Target: molybdopterin-guanine dinucleotide biosynthesis protein B from Helicobacter.

Target sequence: MPKIVAFSGKSNSGKTTLICAIAEILRAEGKRVAIIKHDPKDKAEFDTQGKKDGKDSYKFSCVAQHVAVISPKKSVIFGFCDDRTPSTESISAYELREFHRALEFFNECDYIFIEGLKSLPYKRIIVARQELDRQYISYGIAIAMDLALQERVDKDMLGGLEILDLNNPREIIDFINKEC

Starting minibinder: GLFVYLVMPPSDDPEVQKLIGKMMEIIQELIEMAKNGEDDTPEFDEKLIELMDTHDELEKLLPHAMLFIAMN

The predicted pose of the binder on its target:
């Protein structure tokens, strides 16, 4: 069964860079790694004021295309979905269905890294580079910070959260292997 | 190998179409690197980051877009 770990933090906090760095190290060790990226909550808040009675803001027409099993050296699949019901939920029924389909498809991976999907109950590493956003602290089991930020934060506000060096991918991999 | 799967609602917004085109170019480069045995290089990692960053821009316009990547 894969180790499934999520990453959250502000835009430009270094989540993508960290995920790619640990994925490269793990792949060099012969591990199979999958990434699921879906972080619409931050962006949906900017795009979807929702104060107007306009009916076109979140109404999408989506038809799922063929899902192809792709050989190791080929392929892109476009999937289209029909989501005609606007939702105030952090994740729609369609998005959750596609996420669970991906979990089944990736069940032979050694690791699955999730960027986003903050509403889902996966073990989560908070990522912070330039500043700490307190809203994320309650979601994580650890926080990866660069050294400069570690020196500026009040350790007491971290609530005993394990602190990891954002610039030490090996330390983060070791943490994942022990705790996830 | 490399497997990439993008799920999104249909859109005729020119800005969405530009982002999709950019993502497809990046994905093609990643596929060519993997074919050539170059998927363990810093250049591959940089293109992977670029793909994920471009998807961030897509999510600003299409919040239901999801990106799935498997690398073996």
């Amino acid at each position: 069964m894969p180790k499934i770990v999520a990453f959250s933090g502000k835009s430009n906090s270094g989540k993508t860079t960290l995920i790619c760095a640990i994925a490269e190290i793990l792949r060099a060790e012969g591990k199979r790694v999958a990434i699921i990226k879906h972080d619409p909550k931050d962006k949906a808040e900017f795009d979807t004021q929702g104060k107007k009675d306009g009916k076109d803001s979140y109404k999408f027409s989506c038809v799922a295309q063929h899902v192809a099993v792709i050989s190791p050296k080929k392929s892109v699949i476009f999937g289209f979905c029909d989501d005609r019901t606007p939702s105030t939920e952090s994740i729609s029924a369609y998005e959750l269905r596609e996420f669970h389909r991906a979990l089944e498809f990736f069940n032979e991976c050694d690791y699955i890294f999730i960027e986003g999907l903050k509403s889902l109950p996966y073990k989560r590493i908070i990522v912070a580079r330039q500043e700490l956003d307190r809203q994320y602290i309650s979601y994580g089991i650890a926080i990866a910070m660069d050294l400069a930020l570690q020196e500026r934060v009040d350790k007491d506000m971290l609530g005993g959260l394990e602190i990891l060096d954002l610039n030490n991918p090996r330390e983060i991999i070791d943490f994942i292997n022990k705790e996830c | 190998g490399l497997f990439v799967y993008l799920v999104m609602p249909p859109s005729d917004d020119p800005e969405v179409q530009k982002l999709i085109g950019k993502m497809m170019e990046i994905i093609q480069e990643l596929i060519e690197m993997a074919k050539n045995g170059e998927d363990d290089t810093p250049e591959f990692d940089e293109k992977l980051i670029e793909l994920m960053d471009t998807h961030d821009e897509l999510e600003k316009l299409l919040p239901h877009a999801m990106l799935f990547i498997a690398m073996n």

All structures and changes in binding described here are computational predictions, not experimental observations.

## Mutant 1: Met8Val + Leu67Gln

The Met8Val + Leu67Gln mutant, set against the starting design, is predicted to be a much weaker binder. Met8, on the binder's first strand, rests against target Phe80, while Leu67, on its second strand, contacts target Lys37 and pairs with its backbone. The mutant has no reliable bound arrangement. Losing hydrophobic surface on either strand could be responsible, and the two effects cannot be separated. The starting design remains the current lead.

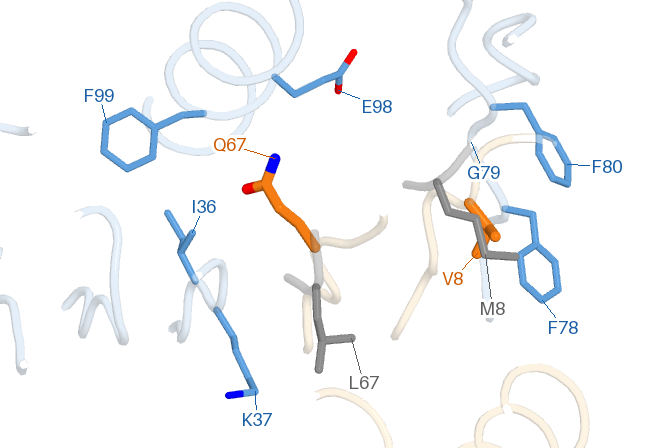
Met8Val + Leu67Gln laid onto the earlier pose near target Phe80 and Lys37, with old side chains gray, new ones orange and target residues blue. Dashes in these pictures mark polar contacts in a single prediction; the discussion ignores those that don't recur across predictions.

## Mutant 2: Met66Tyr

What Met66Tyr does to predicted binding is weaken it sharply. Binder Met66, on the second strand, nestles among target His38, Glu95 and Phe99. With tyrosine there, the binder cannot be placed with confidence, which suggests that the site accepts a flexible side chain more readily than a rigid ring with a polar tip.

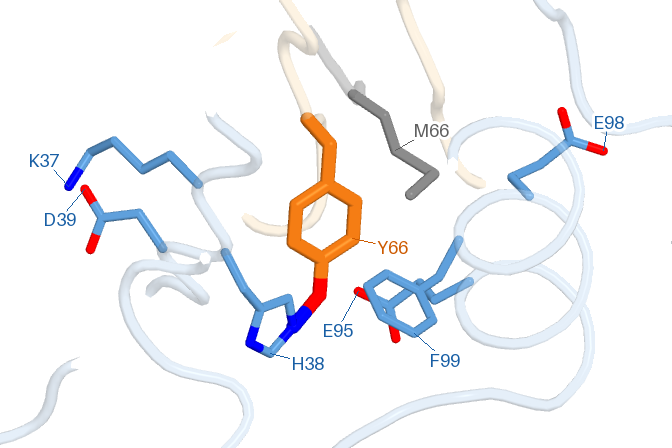
Met66Tyr beside target His38, Glu95 and Phe99.

## Mutant 3: Asp39Met

As I read the prediction, Asp39Met is a gain for binding. Asp39, in a binder loop, forms a salt bridge and a backbone hydrogen bond with target Arg27. Methionine keeps only the hydrogen bond, and elsewhere binder Val4 loses its backbone pairing with target Ile77. These losses do not explain the improvement. The mutation is carried forward into the current lead.

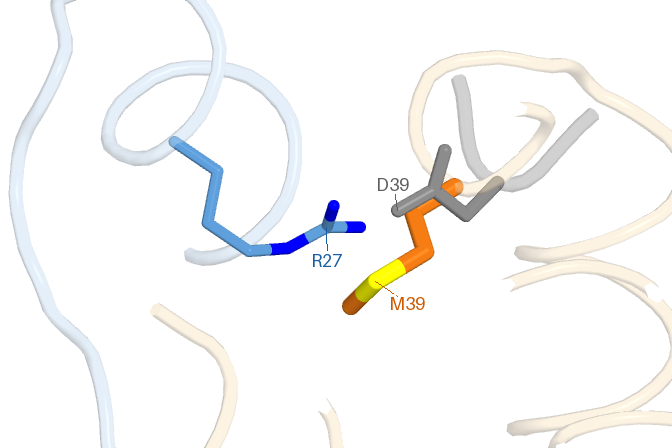
Asp39Met beside target Arg27.

## Mutant 4: Ile69Val

Ile69Val is worth a look, because it severely impairs modelled binding. Ile69, on the binder's second strand, pairs backbone to backbone with target Ile35. Valine is only one carbon smaller and also suits strands, yet no dependable complex emerges. The backbone contact alone does not account for so large a loss.

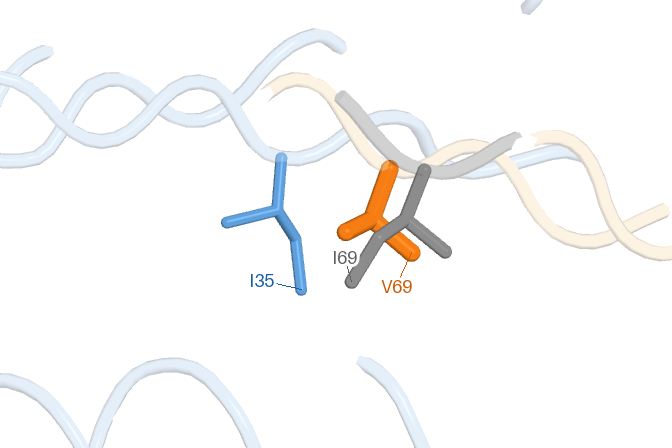
Ile69Val next to target Ile35.

## Mutant 5: Phe3Lys + Met8Ala

Set against the current lead, Phe3Lys + Met8Ala is expected to be a far weaker binder. Both positions lie on the binder's first strand, where Phe3 sits against target Ala68, Val69 and Phe106, and Met8 now only grazes target Val63 and Tyr94. The mutant's placement is uncertain. Putting a charge on that hydrophobic patch is a plausible cause, though shortening Met8 may contribute.

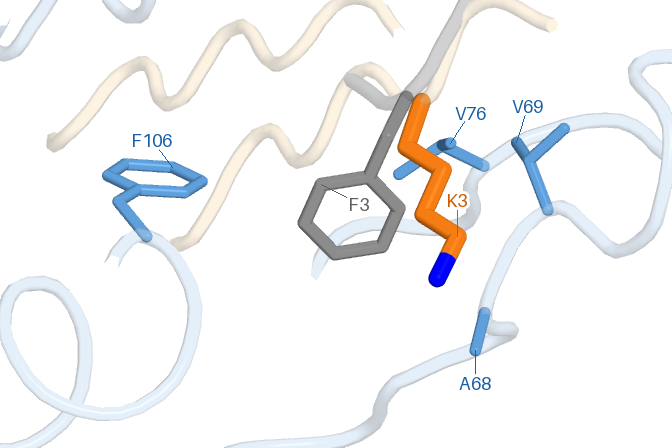
Phe3Lys laid onto the earlier pose, with target Ala68, Val69 and Phe106.

## Mutant 6: Asn72Glu

The computed effect of Asn72Glu is to weaken binding. Asn72 ends the binder's second strand and lies against target Arg32. Glutamate might seem suited to target Lys31 and Arg32, but it only brushes them and forms no salt bridge. Binder His64 gains contact with target Tyr94, while binder Phe3 loses target Val69. The looser packing may explain the decline.

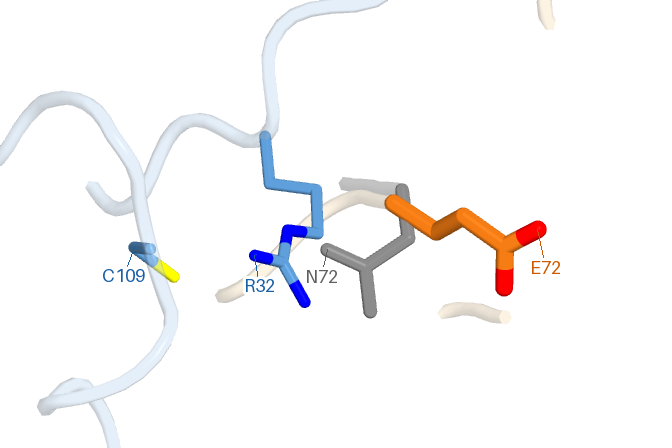
Asn72Glu near target Arg32 and Cys109.

## Mutant 7: Ile20Trp

On this prediction, Ile20Trp is a heavy loss for binding. Ile20, in the binder's first helix, has no consistent contact with the target, and the mutant yields no trustworthy complex. Interface contacts offer no explanation, but the bulky indole may disturb the binder's own fold.

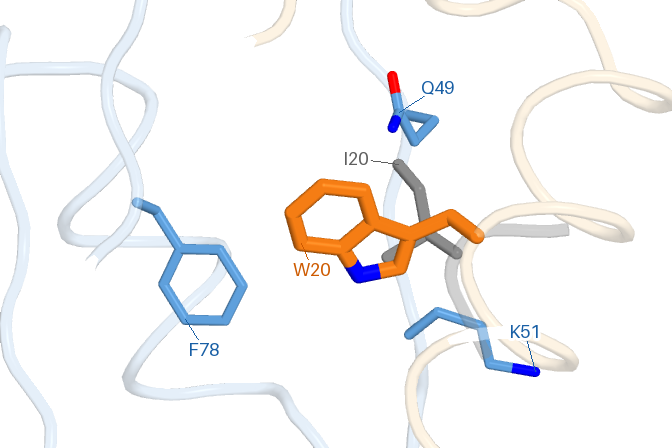
Ile20Trp with target Gln49, Lys51 and Phe78.

## Mutant 8: Val4Ile + Met8Ala

Val4Ile + Met8Ala merits a note, because it greatly impairs predicted binding. These first-strand binder residues make only glancing contacts, Val4 with target Val69 and Met8 with target Val63 and Tyr94. The mutant cannot be positioned reliably. Every mutant that shortens Met8 has fared badly, which casts suspicion on that change, although none tests it alone.

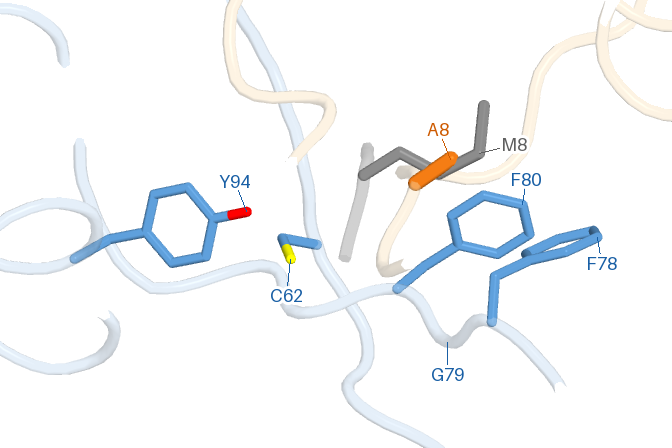
Met8Ala laid onto the earlier pose, with target Phe78, Phe80 and Tyr94.

## Mutant 9: Met24Phe

The Met24Phe mutant, compared with the current lead, is modelled as a much weaker binder. Met24, in the binder's first helix, has no persistent target contact in the current lead, whereas phenylalanine reaches target Phe78. Binder Tyr5 gains a hydrogen bond to target Arg101 and binder Asp45 a salt bridge to target Arg27, while binder His64 loses target Phe60. These changes leave the drop unexplained, and show that added contacts need not mean a better design.

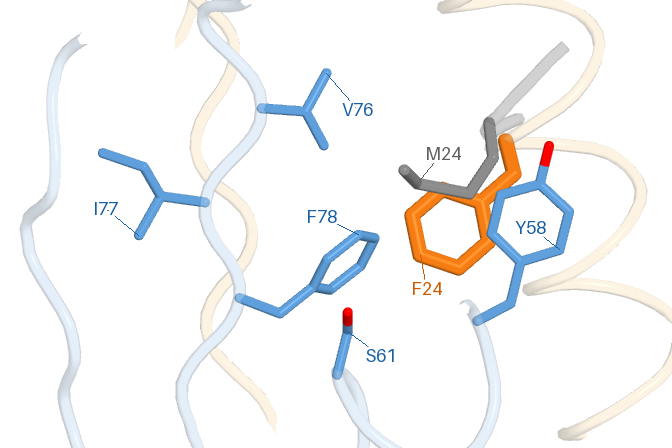
Met24Phe near target Val76, Ile77 and Phe78.

## Mutant 10: Ile31Pro

What Ile31Pro does to computed binding is weaken it drastically. Ile31, in the binder's first helix, just skims target Lys74, and the mutant has no well-defined position on the target. Proline cannot donate a helical backbone hydrogen bond, so a distorted helix is a likelier cause than the loss of that faint contact.

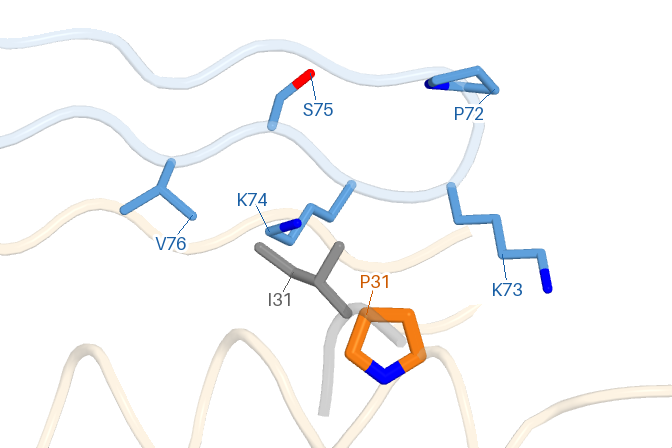
Ile31Pro near target Lys74, Ser75 and Val76.

## Mutant 11: Glu59Val + Leu67Lys

I read Glu59Val + Leu67Lys as a large predicted loss for binding. Glu59, in the binder's second helix, leans on target His38 and Asp39 and hydrogen-bonds to the latter's backbone. Binder Leu67 pairs with and lies against target Lys37. No convincing complex results. Valine cannot make the side-chain hydrogen bond, and lysine would bring a like charge toward target Lys37, so either mutation could be responsible.

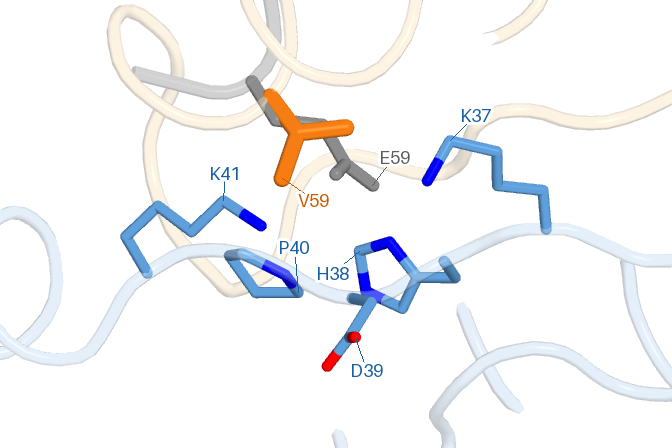
Glu59Val laid onto the earlier pose, with target Lys37, His38 and Asp39.

## Mutant 12: Asp45Arg

Asp45Arg is worth a look, because it improves predicted binding. Asp45, in the binder's second helix, holds a negative charge close to target Glu24. Arginine instead forms a salt bridge with that glutamate and packs along both it and target Cys20. Binder Ile31 also gains contact with target Ser71, and binder Met71 with target Val33. Turning repulsion into attraction probably explains the gain. Asp45Arg joins Asp39Met in the current lead.

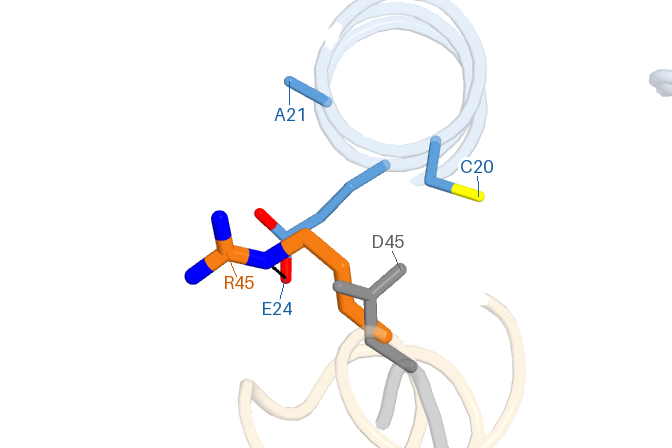
Asp45Arg beside target Cys20, Ala21 and Glu24.

## Mutant 13: Leu67Phe

Next to the current lead, the Leu67Phe mutant is predicted to bind far more weakly. Binder Leu67 pairs with the backbone of target Lys37, and with phenylalanine the bound arrangement becomes uncertain. Glutamine and lysine also fare badly here, though alongside other mutations. This single change suggests that leucine's size and shape matter beyond its hydrophobicity.

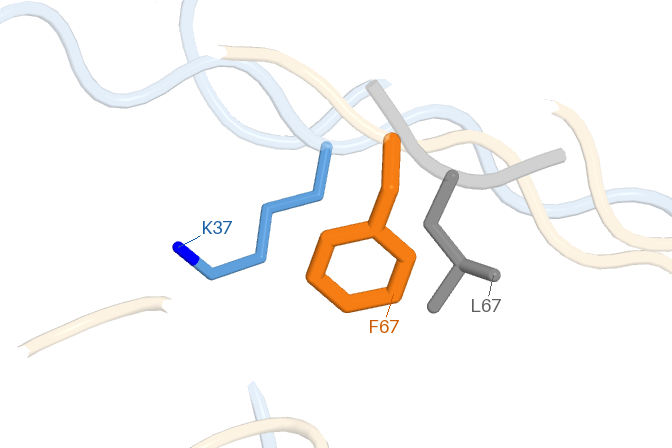
Leu67Phe next to target Lys37.

## Mutant 14: Tyr5Met + Lys60Asp

What Tyr5Met + Lys60Asp does to modelled binding is strengthen it. Tyr5, on the binder's first strand, hydrogen-bonds to target His66 and Glu98 and rests on target His66 and Ala68. Methionine only grazes target His66, Val67 and Ala68. In the binder's second helix, Lys60 has no lasting target contact, while aspartate lightly meets target Lys41. A better charge match there may help, but neither mutation is isolated and the contacts do not clearly explain the gain. Both enter the current lead.

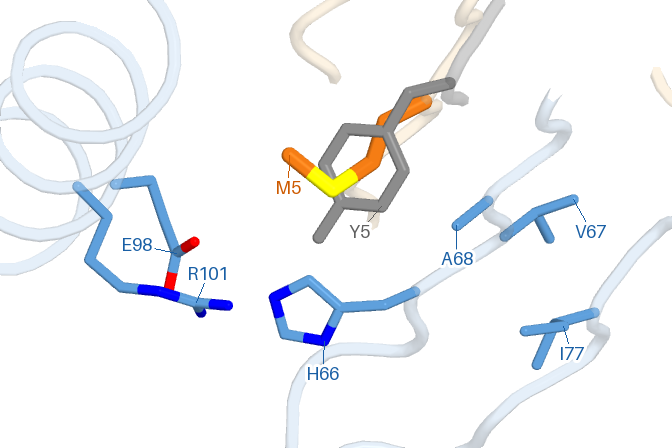
Tyr5Met near target His66, Val67, Ala68 and Glu98.

## Mutant 15: Asp53Thr

As I read the prediction, Asp53Thr is essentially a non-event for binding. Position 53, in the binder's second helix, only brushes target Thr16 with either side chain, consistent with a peripheral role. Binder Met71 regains a contact with target Val33 lost in the previous mutant, and binder His64 loses target Phe60. The mutation is not kept.

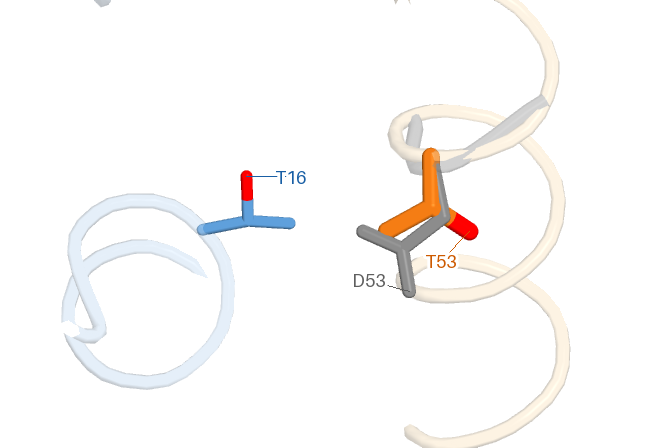
Asp53Thr beside target Thr16.

## The resulting design

The best design is mutant 14, carrying Tyr5Met + Asp39Met + Asp45Arg + Lys60Asp. It is predicted to bind far better than the start, with a confidently modelled interface.

Final sequence: GLFVMLVMPPSDDPEVQKLIGKMMEIIQELIEMAKNGEMDTPEFREKLIELMDTHDELEDLLPHAMLFIAMN

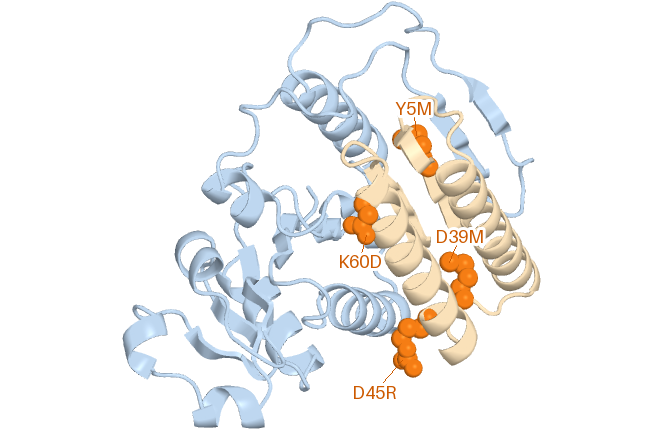
The whole final complex, with the target pale blue, the binder pale orange and side chains that differ from the start as orange spheres.

The predictions favor a binder that pairs both strands with the target's backbone. On the second strand, Leu67, Ile69 and Met71 pair with target Lys37, Ile35 and Val33. Flexible binder Met66 fits among target His38, Glu95 and Phe99, and aromatic binder Phe68 covers target Ile36, Ala102 and Phe106. The first strand runs along target Gln65 to Ser71, with binder Phe3 against target Ile70, Phe105 and Phe106. That strand has different partners in the starting model, so its exact placement deserves caution.

On the binder's second helix, the predictions favor hydrophobic Leu48, Ile49 and Met52 over the patch formed by target Thr16, Cys20 and Ile35, flanked by complementary charges: Arg45 for target Glu24, and Asp56 and Glu59 for target Lys37. They also prefer methionine to aspartate at binder position 39, beside target Arg27, and favor binder Met5 and Asp60 as a pair.

They disfavor the aromatic replacements tried at binder positions 20, 24, 66 and 67, proline at 31, valine at 69 and glutamate at 72. Binder Phe3, Val4, Met8 and Glu59 also look best left alone, though that evidence comes only from combined mutations.